# Reading a nanobody's grip on a Rap1a helix

Let's begin with an aspartate. It sits at the end of a helix, a negative charge beside a largely hydrophobic strip, on our target: a Rap1a immunity protein domain-containing protein from Pseudomonas.

Here is the target: MASAANYATCLLDKLPGVENQAATTAAVVMCEADYPGGMAKVPQGDSRGVFASYRSGSECTLEKSRDTRFVRAVQLISSACHRLYDQPQPPTRKPDLFDEFNIKP

And here is our starting nanobody: EVQLVESGGGLVQAGGSLRLSCAASGSISSIDFMGWYRQAPGKQRVVVASIKSGRPPKYSNSVKGRFTISRDNAKNTVYLQMNSLKPEDTAVYYCWLITLDYELYWGQGTQVTVSS

The two are predicted to dock like this:
Amino acid sequence: MASAANYATCLLDKLPGVENQAATTAAVVMCEADYPGGMAKVPQGDSRGVFASYRSGSECTLEKSRDTRFVRAVQLISSACHRLYDQPQPPTRKPDLFDEFNIKP
Amino acid sequence: EVQLVESGGGLVQAGGSLRLSCAASGSISSIDFMGWYRQAPGKQRVVVASIKSGRPPKYSNSVKGRFTISRDNAKNTVYLQMNSLKPEDTAVYYCWLITLDYELYWGQGTQVTVSS
């Protein structure tokens, strides 16, 4: 079954691939209309857990913004991703990307 | 070019009623979403009510039971019936609409002032 939808999940559904300010603003207005109260109603880390799609807000941002070149849309994607997937006190040493580049001579 | 023409704002005593209207004119593609924001002095703009084809209207908690949004698709017009008005409803009310092609249009805003 689908997890509970909220303002942040709405942004992640509508923003990837938008190309300009007008489309970005329309997506935000639609999400605010569907989820009154906006980001303030989204608990920090709301999508974390055993079944989480991403390990961090940074991983979520990388994946969700792959085809999004408009800076404002990427900023909003990042805000939603970090709200959903970061802990209130995020770990300081666990971006998995750096583990992939741990090179020994 | 699309223009949104708002009407129905004004000064009203607490407990009173107002009906806001917002009509879209010009070359407009199919409308998907219509709604209202309001902005009180010194505060952020907030959603009041919205209506989308095929779904029941949605309202902010502060206006549920007192305000009713409706639309007339033949006239591309959205209405906001505001009953049991309170001083905290004082704000500039902006209508907006979004087309199926994700074009967003705003009205100029209409002042609603509710005196005690």

Numbering runs sequentially along each chain, without an antibody scheme. Every structure and effect here is computed, and none has been confirmed by experiment.

That aspartate is the target's D34. The binder reaches it with F33 from CDR1, the first binding loop, and with R55 and K58 from CDR2. The binder's W96, I98, L104 and W106 gather around target V29, while its Y37 hydrogen-bonds to target E32. We make each change on the best binder so far, which I call the working design.

## 1. F33K

The binder's F33 rests against target M30, A33 and D34. The binder with F33K is predicted to underperform the working design by a wide margin. It has no reliable pose, so we cannot read new contacts. Lysine might complement the aspartate, but it probably cannot replace the ring's broad packing surface.

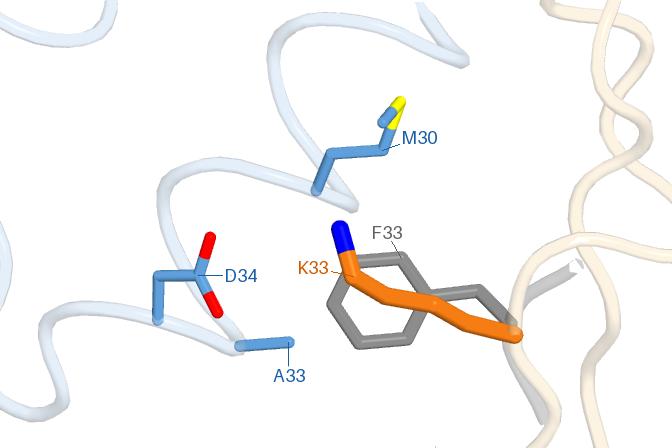
F33K overlaid on the earlier pose, with the old side chain gray, the new one orange, and target M30, A33 and D34 blue. Dashes in these pictures mark polar contacts in a single prediction; the text goes by what most predictions agree on, which may be fewer bonds.

## 2. S50K

In CDR2, the binder's S50 just grazes target A33. With S50K, the modelled binder appears to bind far less tightly. Its placement becomes uncertain, perhaps because a long, charged side chain fits poorly so near the helix.

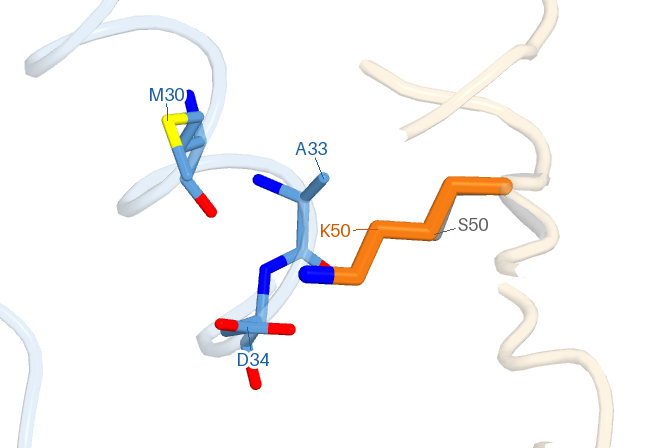
S50K overlaid on the earlier pose, beside target M30, A33 and D34.

## 3. S50N/Y102V

Now we change that serine together with CDR3's Y102, which brushes target A22 and A26. The prediction flags S50N/Y102V as probably tighter than the working design, and we carry both mutations forward.

N50 sits against target A33 and hydrogen-bonds to its backbone, while V102 only skims target A26 and M30. Elsewhere, binder Y37 gains packing against target V29 and E32, and binder K58 against target P36. An amide reaching farther than serine is an attractive explanation, but we cannot separate the two mutations' contributions.

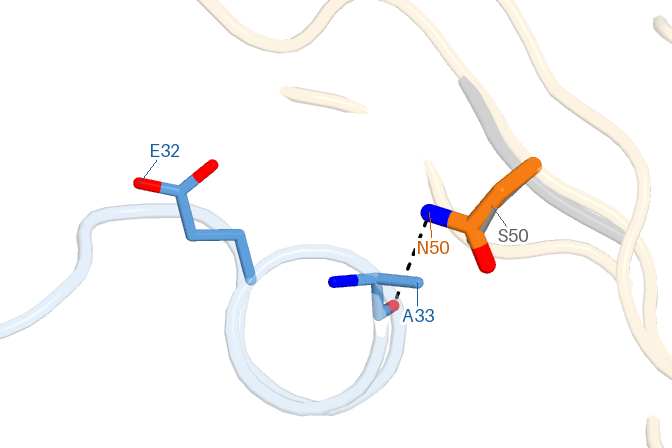
S50N near target E32 and A33, with the old binder overlaid on the new pose.

## 4. L104F

The binder's L104, in CDR3, nestles against target T25, A26 and V29. Introduced into this binder, L104F is a large setback for predicted binding. No dependable pose emerges. Both side chains are hydrophobic, so I suspect shape: a rigid ring may not fit where leucine does.

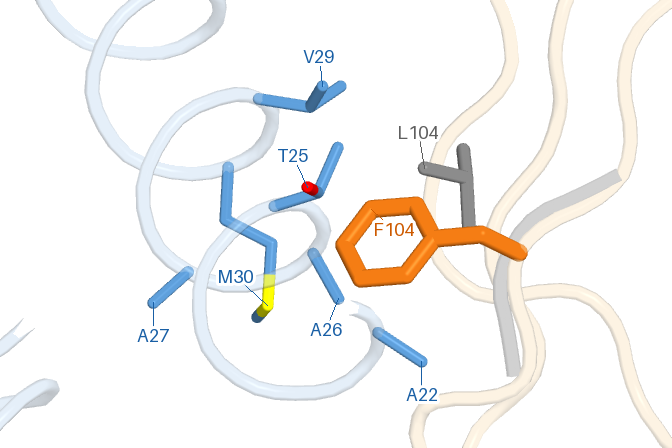
L104F overlaid on the earlier pose, with target residues including T25, A26 and V29.

## 5. D101Q

Also in CDR3, D101 makes no lasting contact with the target. The binder with D101Q is predicted to outbind the working design, so we keep it. Q101 makes no lasting contact either, leaving the gain unexplained by contacts. Shedding a negative charge may help against a site bearing acidic residues.

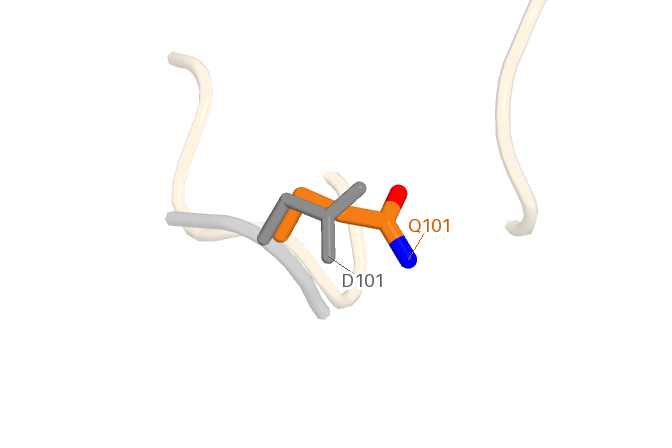
D101Q, with no target residue near enough to be drawn.

## 6. K52F

The binder's K52, in CDR2, has no consistent partner on the target. With K52F, the modelled binder appears to bind much less tightly. It finds no convincing pose, and no lost contact explains why. Perhaps the positive charge matters near target D34, or the ring disturbs the loop.

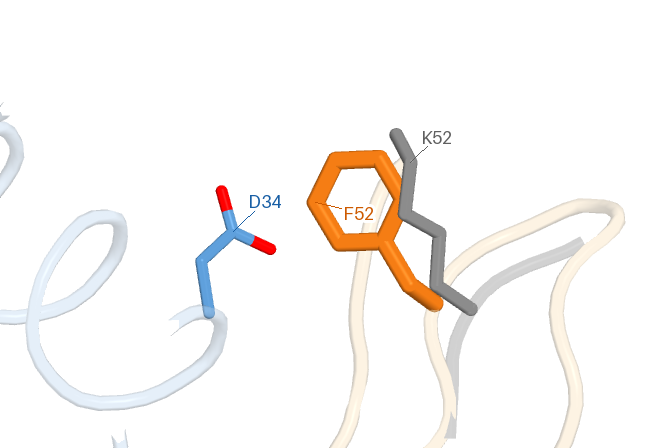
K52F overlaid on the earlier pose, beside target D34.

## 7. F33H/N50I

In the working design, F33 lies against target M30 and A33, and N50 bonds to that alanine's backbone. The prediction flags F33H/N50I as probably far looser. The pose is unresolved. Histidine is smaller and more polar than phenylalanine, and isoleucine's side chain cannot hydrogen-bond, so either could hurt.

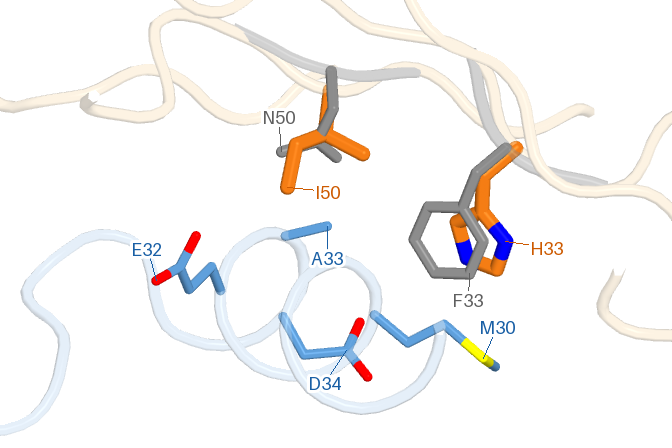
F33H/N50I overlaid on the earlier pose, with target M30, E32, A33 and D34.

## 8. V102N

Back in CDR3, V102 lightly touches target A26 and M30. Introducing V102N is a major setback for computed binding. We get no trustworthy pose, and such faint contacts hardly explain that. Possibly this nonpolar edge accepts valine or a tyrosine ring more readily than a small polar amide.

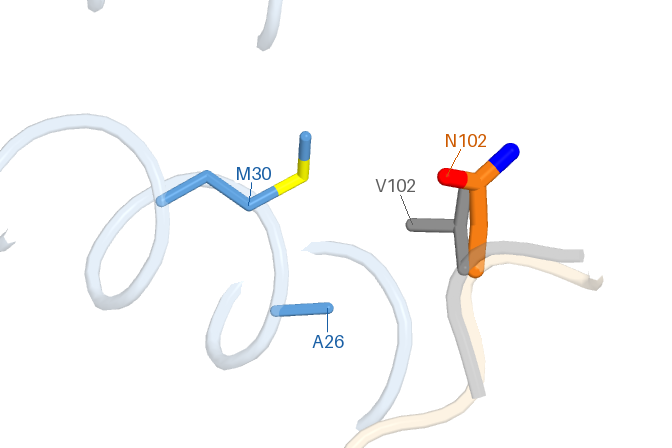
V102N overlaid on the earlier pose, near target A26 and M30.

## 9. N50T/K58Y

These CDR2 residues both hydrogen-bond to the target's backbone: N50 at A33, and K58 at D34, where it also leans on target P36. The binder with N50T/K58Y is predicted to fall far short of the working design. It cannot be placed reliably. Both bonds may be lost, though we cannot apportion the damage.

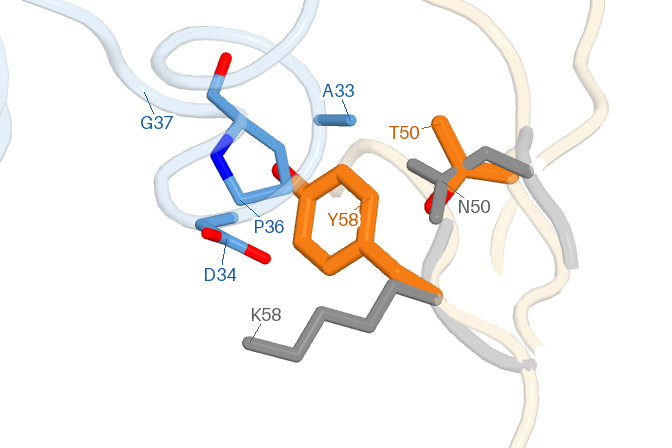
N50T/K58Y overlaid on the earlier pose, with target A33, D34, P36 and G37.

## 10. N50K/K58F

Take the same pair, bonded to the backbone of target A33 and D34. With N50K/K58F, the modelled binder appears to hold on far more weakly. Again the pose is uncertain. Lysine at binder position 50 already fares badly alone, and phenylalanine offers no side-chain donor, so both may contribute.

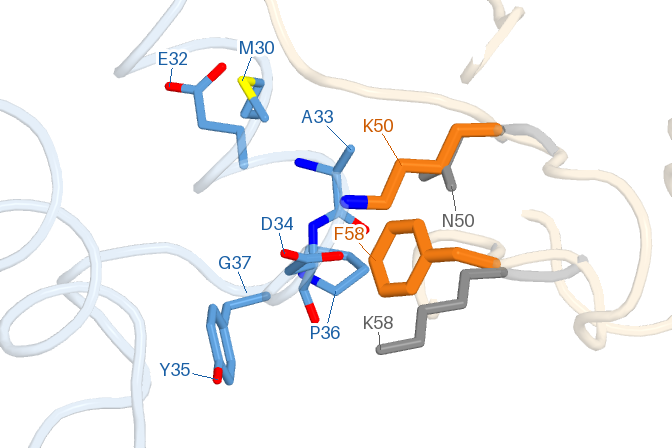
N50K/K58F overlaid on the earlier pose, with target residues including A33, D34 and P36.

## 11. R55K

The binder's R55, in CDR2, forms a salt bridge with target D34 and a hydrogen bond to the backbone of target A33. The prediction flags R55K as probably looser than the working design. K55 holds no stable contact. Since the charge is preserved, arginine's reach and its flat, donor-rich tip are likely what count.

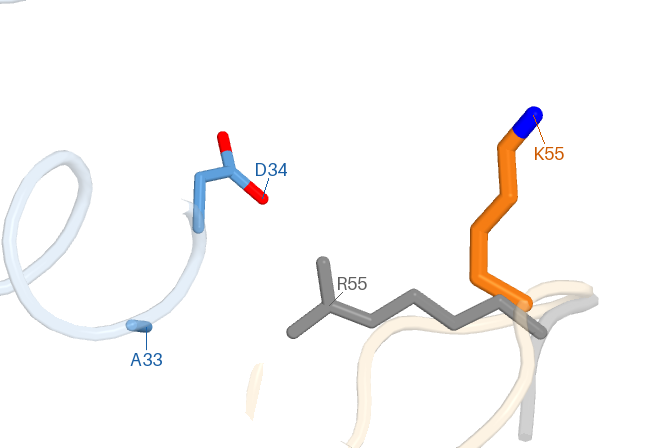
R55K beside target A33 and D34.

## 12. N50I

Here we change only the binder's N50, with its packing and backbone bond at target A33. On its own, N50I is a large setback for predicted binding. No clear pose remains, plausibly because a branched hydrocarbon replaces the bonding amide. This mutation could account for the loss in design 7, leaving histidine's effect there unknown.

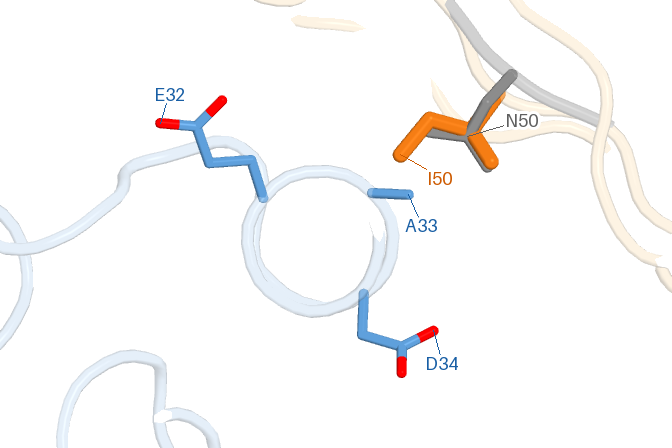
N50I overlaid on the earlier pose, near target E32, A33 and D34.

## 13. F33S

We return to the binder's F33, covering target M30 and A33. The binder with F33S is expected to underperform the working design severely. Its position on the target is doubtful, and serine is probably too small to cover that patch.

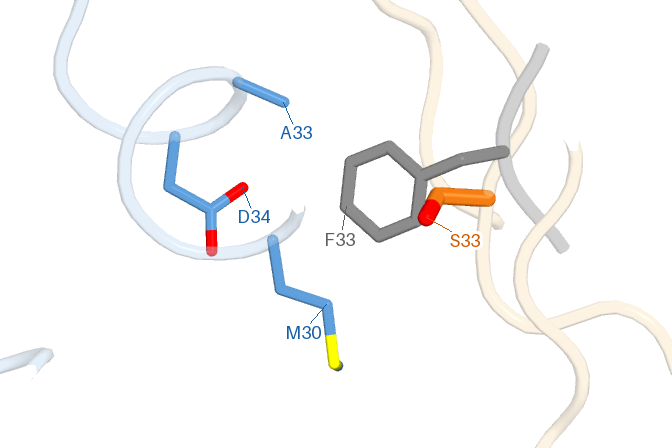
F33S with target M30, A33 and D34.

## 14. F33L/N50L

The binder's F33 and N50 both meet target A33, one through its ring and the other through its amide. With F33L/N50L, the modelled binder appears to bind much less tightly. No settled pose results. Leucine resembles asparagine in size but lacks its hydrogen bonding, and it also lacks phenylalanine's flat face. Either difference could matter.

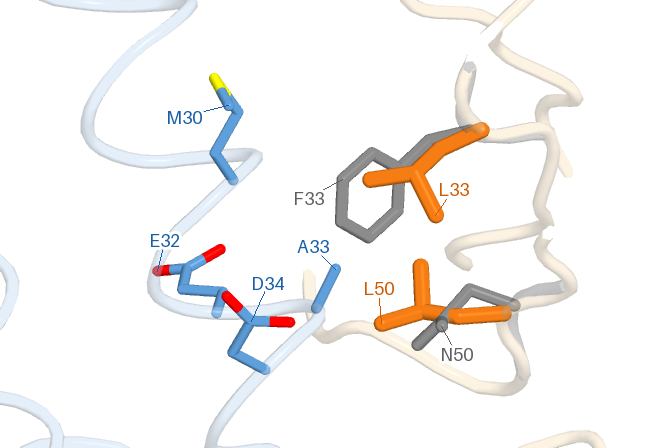
F33L/N50L overlaid on the earlier pose, with target M30, E32, A33 and D34.

## 15. N50Y/R55H

The binder's N50 and R55 both bond to the backbone of target A33, and R55 also pairs with target D34. The prediction flags N50Y/R55H as probably much looser. Without a credible pose, we can only infer that tyrosine crowds the helix, that the shorter, mostly neutral histidine loses the salt bridge, or both.

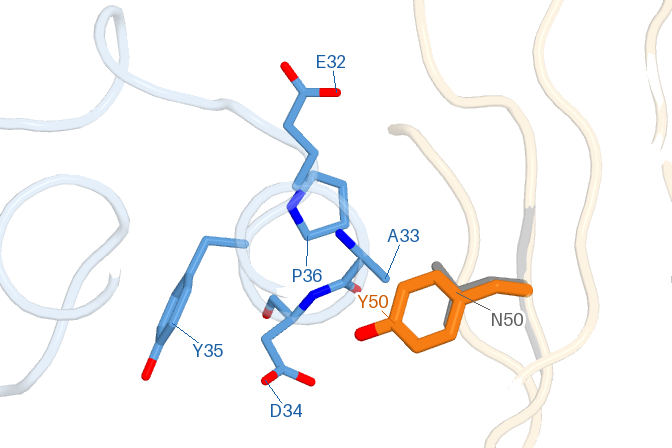
N50Y overlaid on the earlier pose, with target residues E32 through P36.

## 16. F33Y

Now we add a hydroxyl to the binder's F33, the ring over target M30 and A33. Introduced into this binder, F33Y is an improvement for predicted binding, and it joins the working design. Y33 presses against target M30, A33 and D34, and hydrogen-bonds to D34. Unlike lysine or serine, tyrosine supplies a polar partner while preserving the ring, which probably explains the gain.

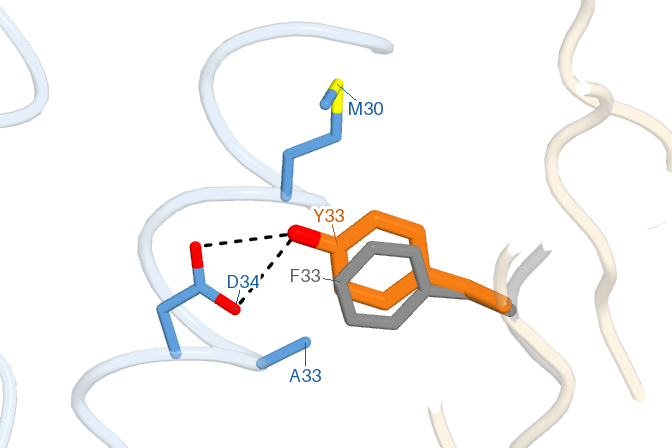
F33Y with target M30, A33 and D34.

## 17. K52N

In this working design, the binder's K52 just brushes target D34. The binder with K52N is predicted to bind less well, so lysine stays. N52 makes no persistent contact. Both replacements tried here remove a positive charge, which hints at a longer-range attraction to the aspartate.

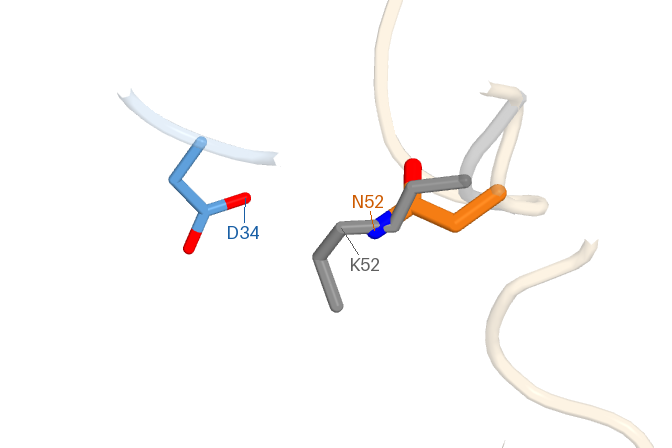
K52N beside target D34.

## What this target asks of a binder

The best design overall carries F33Y/S50N/D101Q/Y102V. It has a confidently modelled interface and is predicted to bind far better than our starting nanobody.

Here is its sequence: EVQLVESGGGLVQAGGSLRLSCAASGSISSIDYMGWYRQAPGKQRVVVANIKSGRPPKYSNSVKGRFTISRDNAKNTVYLQMNSLKPEDTAVYYCWLITLQVELYWGQGTQVTVSS

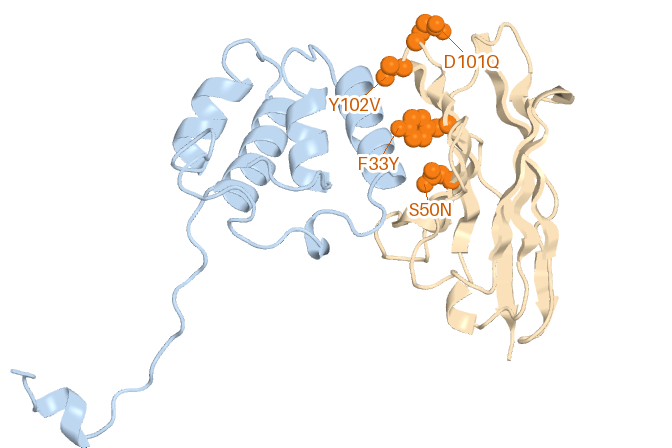
The final complex, with the target pale blue, the binder pale orange, and side chains that differ from the start as orange spheres.

So what do the predictions favor? First, they favor hydrophobic cover along the target helix from T25 to A33, supplied by the binder's W96, I98, L104 and W106, with framework Y37 and V47 meeting target E32. Of these binder positions we vary only 104, where leucine is much preferred to phenylalanine.

Second, they favor well-placed polar partners around target A33 and D34. On the binder, that means tyrosine at 33 to pack and hydrogen-bond, asparagine at 50 to reach the backbone, and arginine at 55 for the salt bridge. Lysine at 58 also bonds to the backbone, though we never change it alone. At the margins, they favor lysine at 52, glutamine over aspartate at 101, and valine over asparagine at 102.

They argue against losing the binder's ring at 33, putting lysine or isoleucine at 50, or trading arginine for lysine at 55. Near this aspartate, a complementary charge seems to be only part of the job, and shape and reach matter too.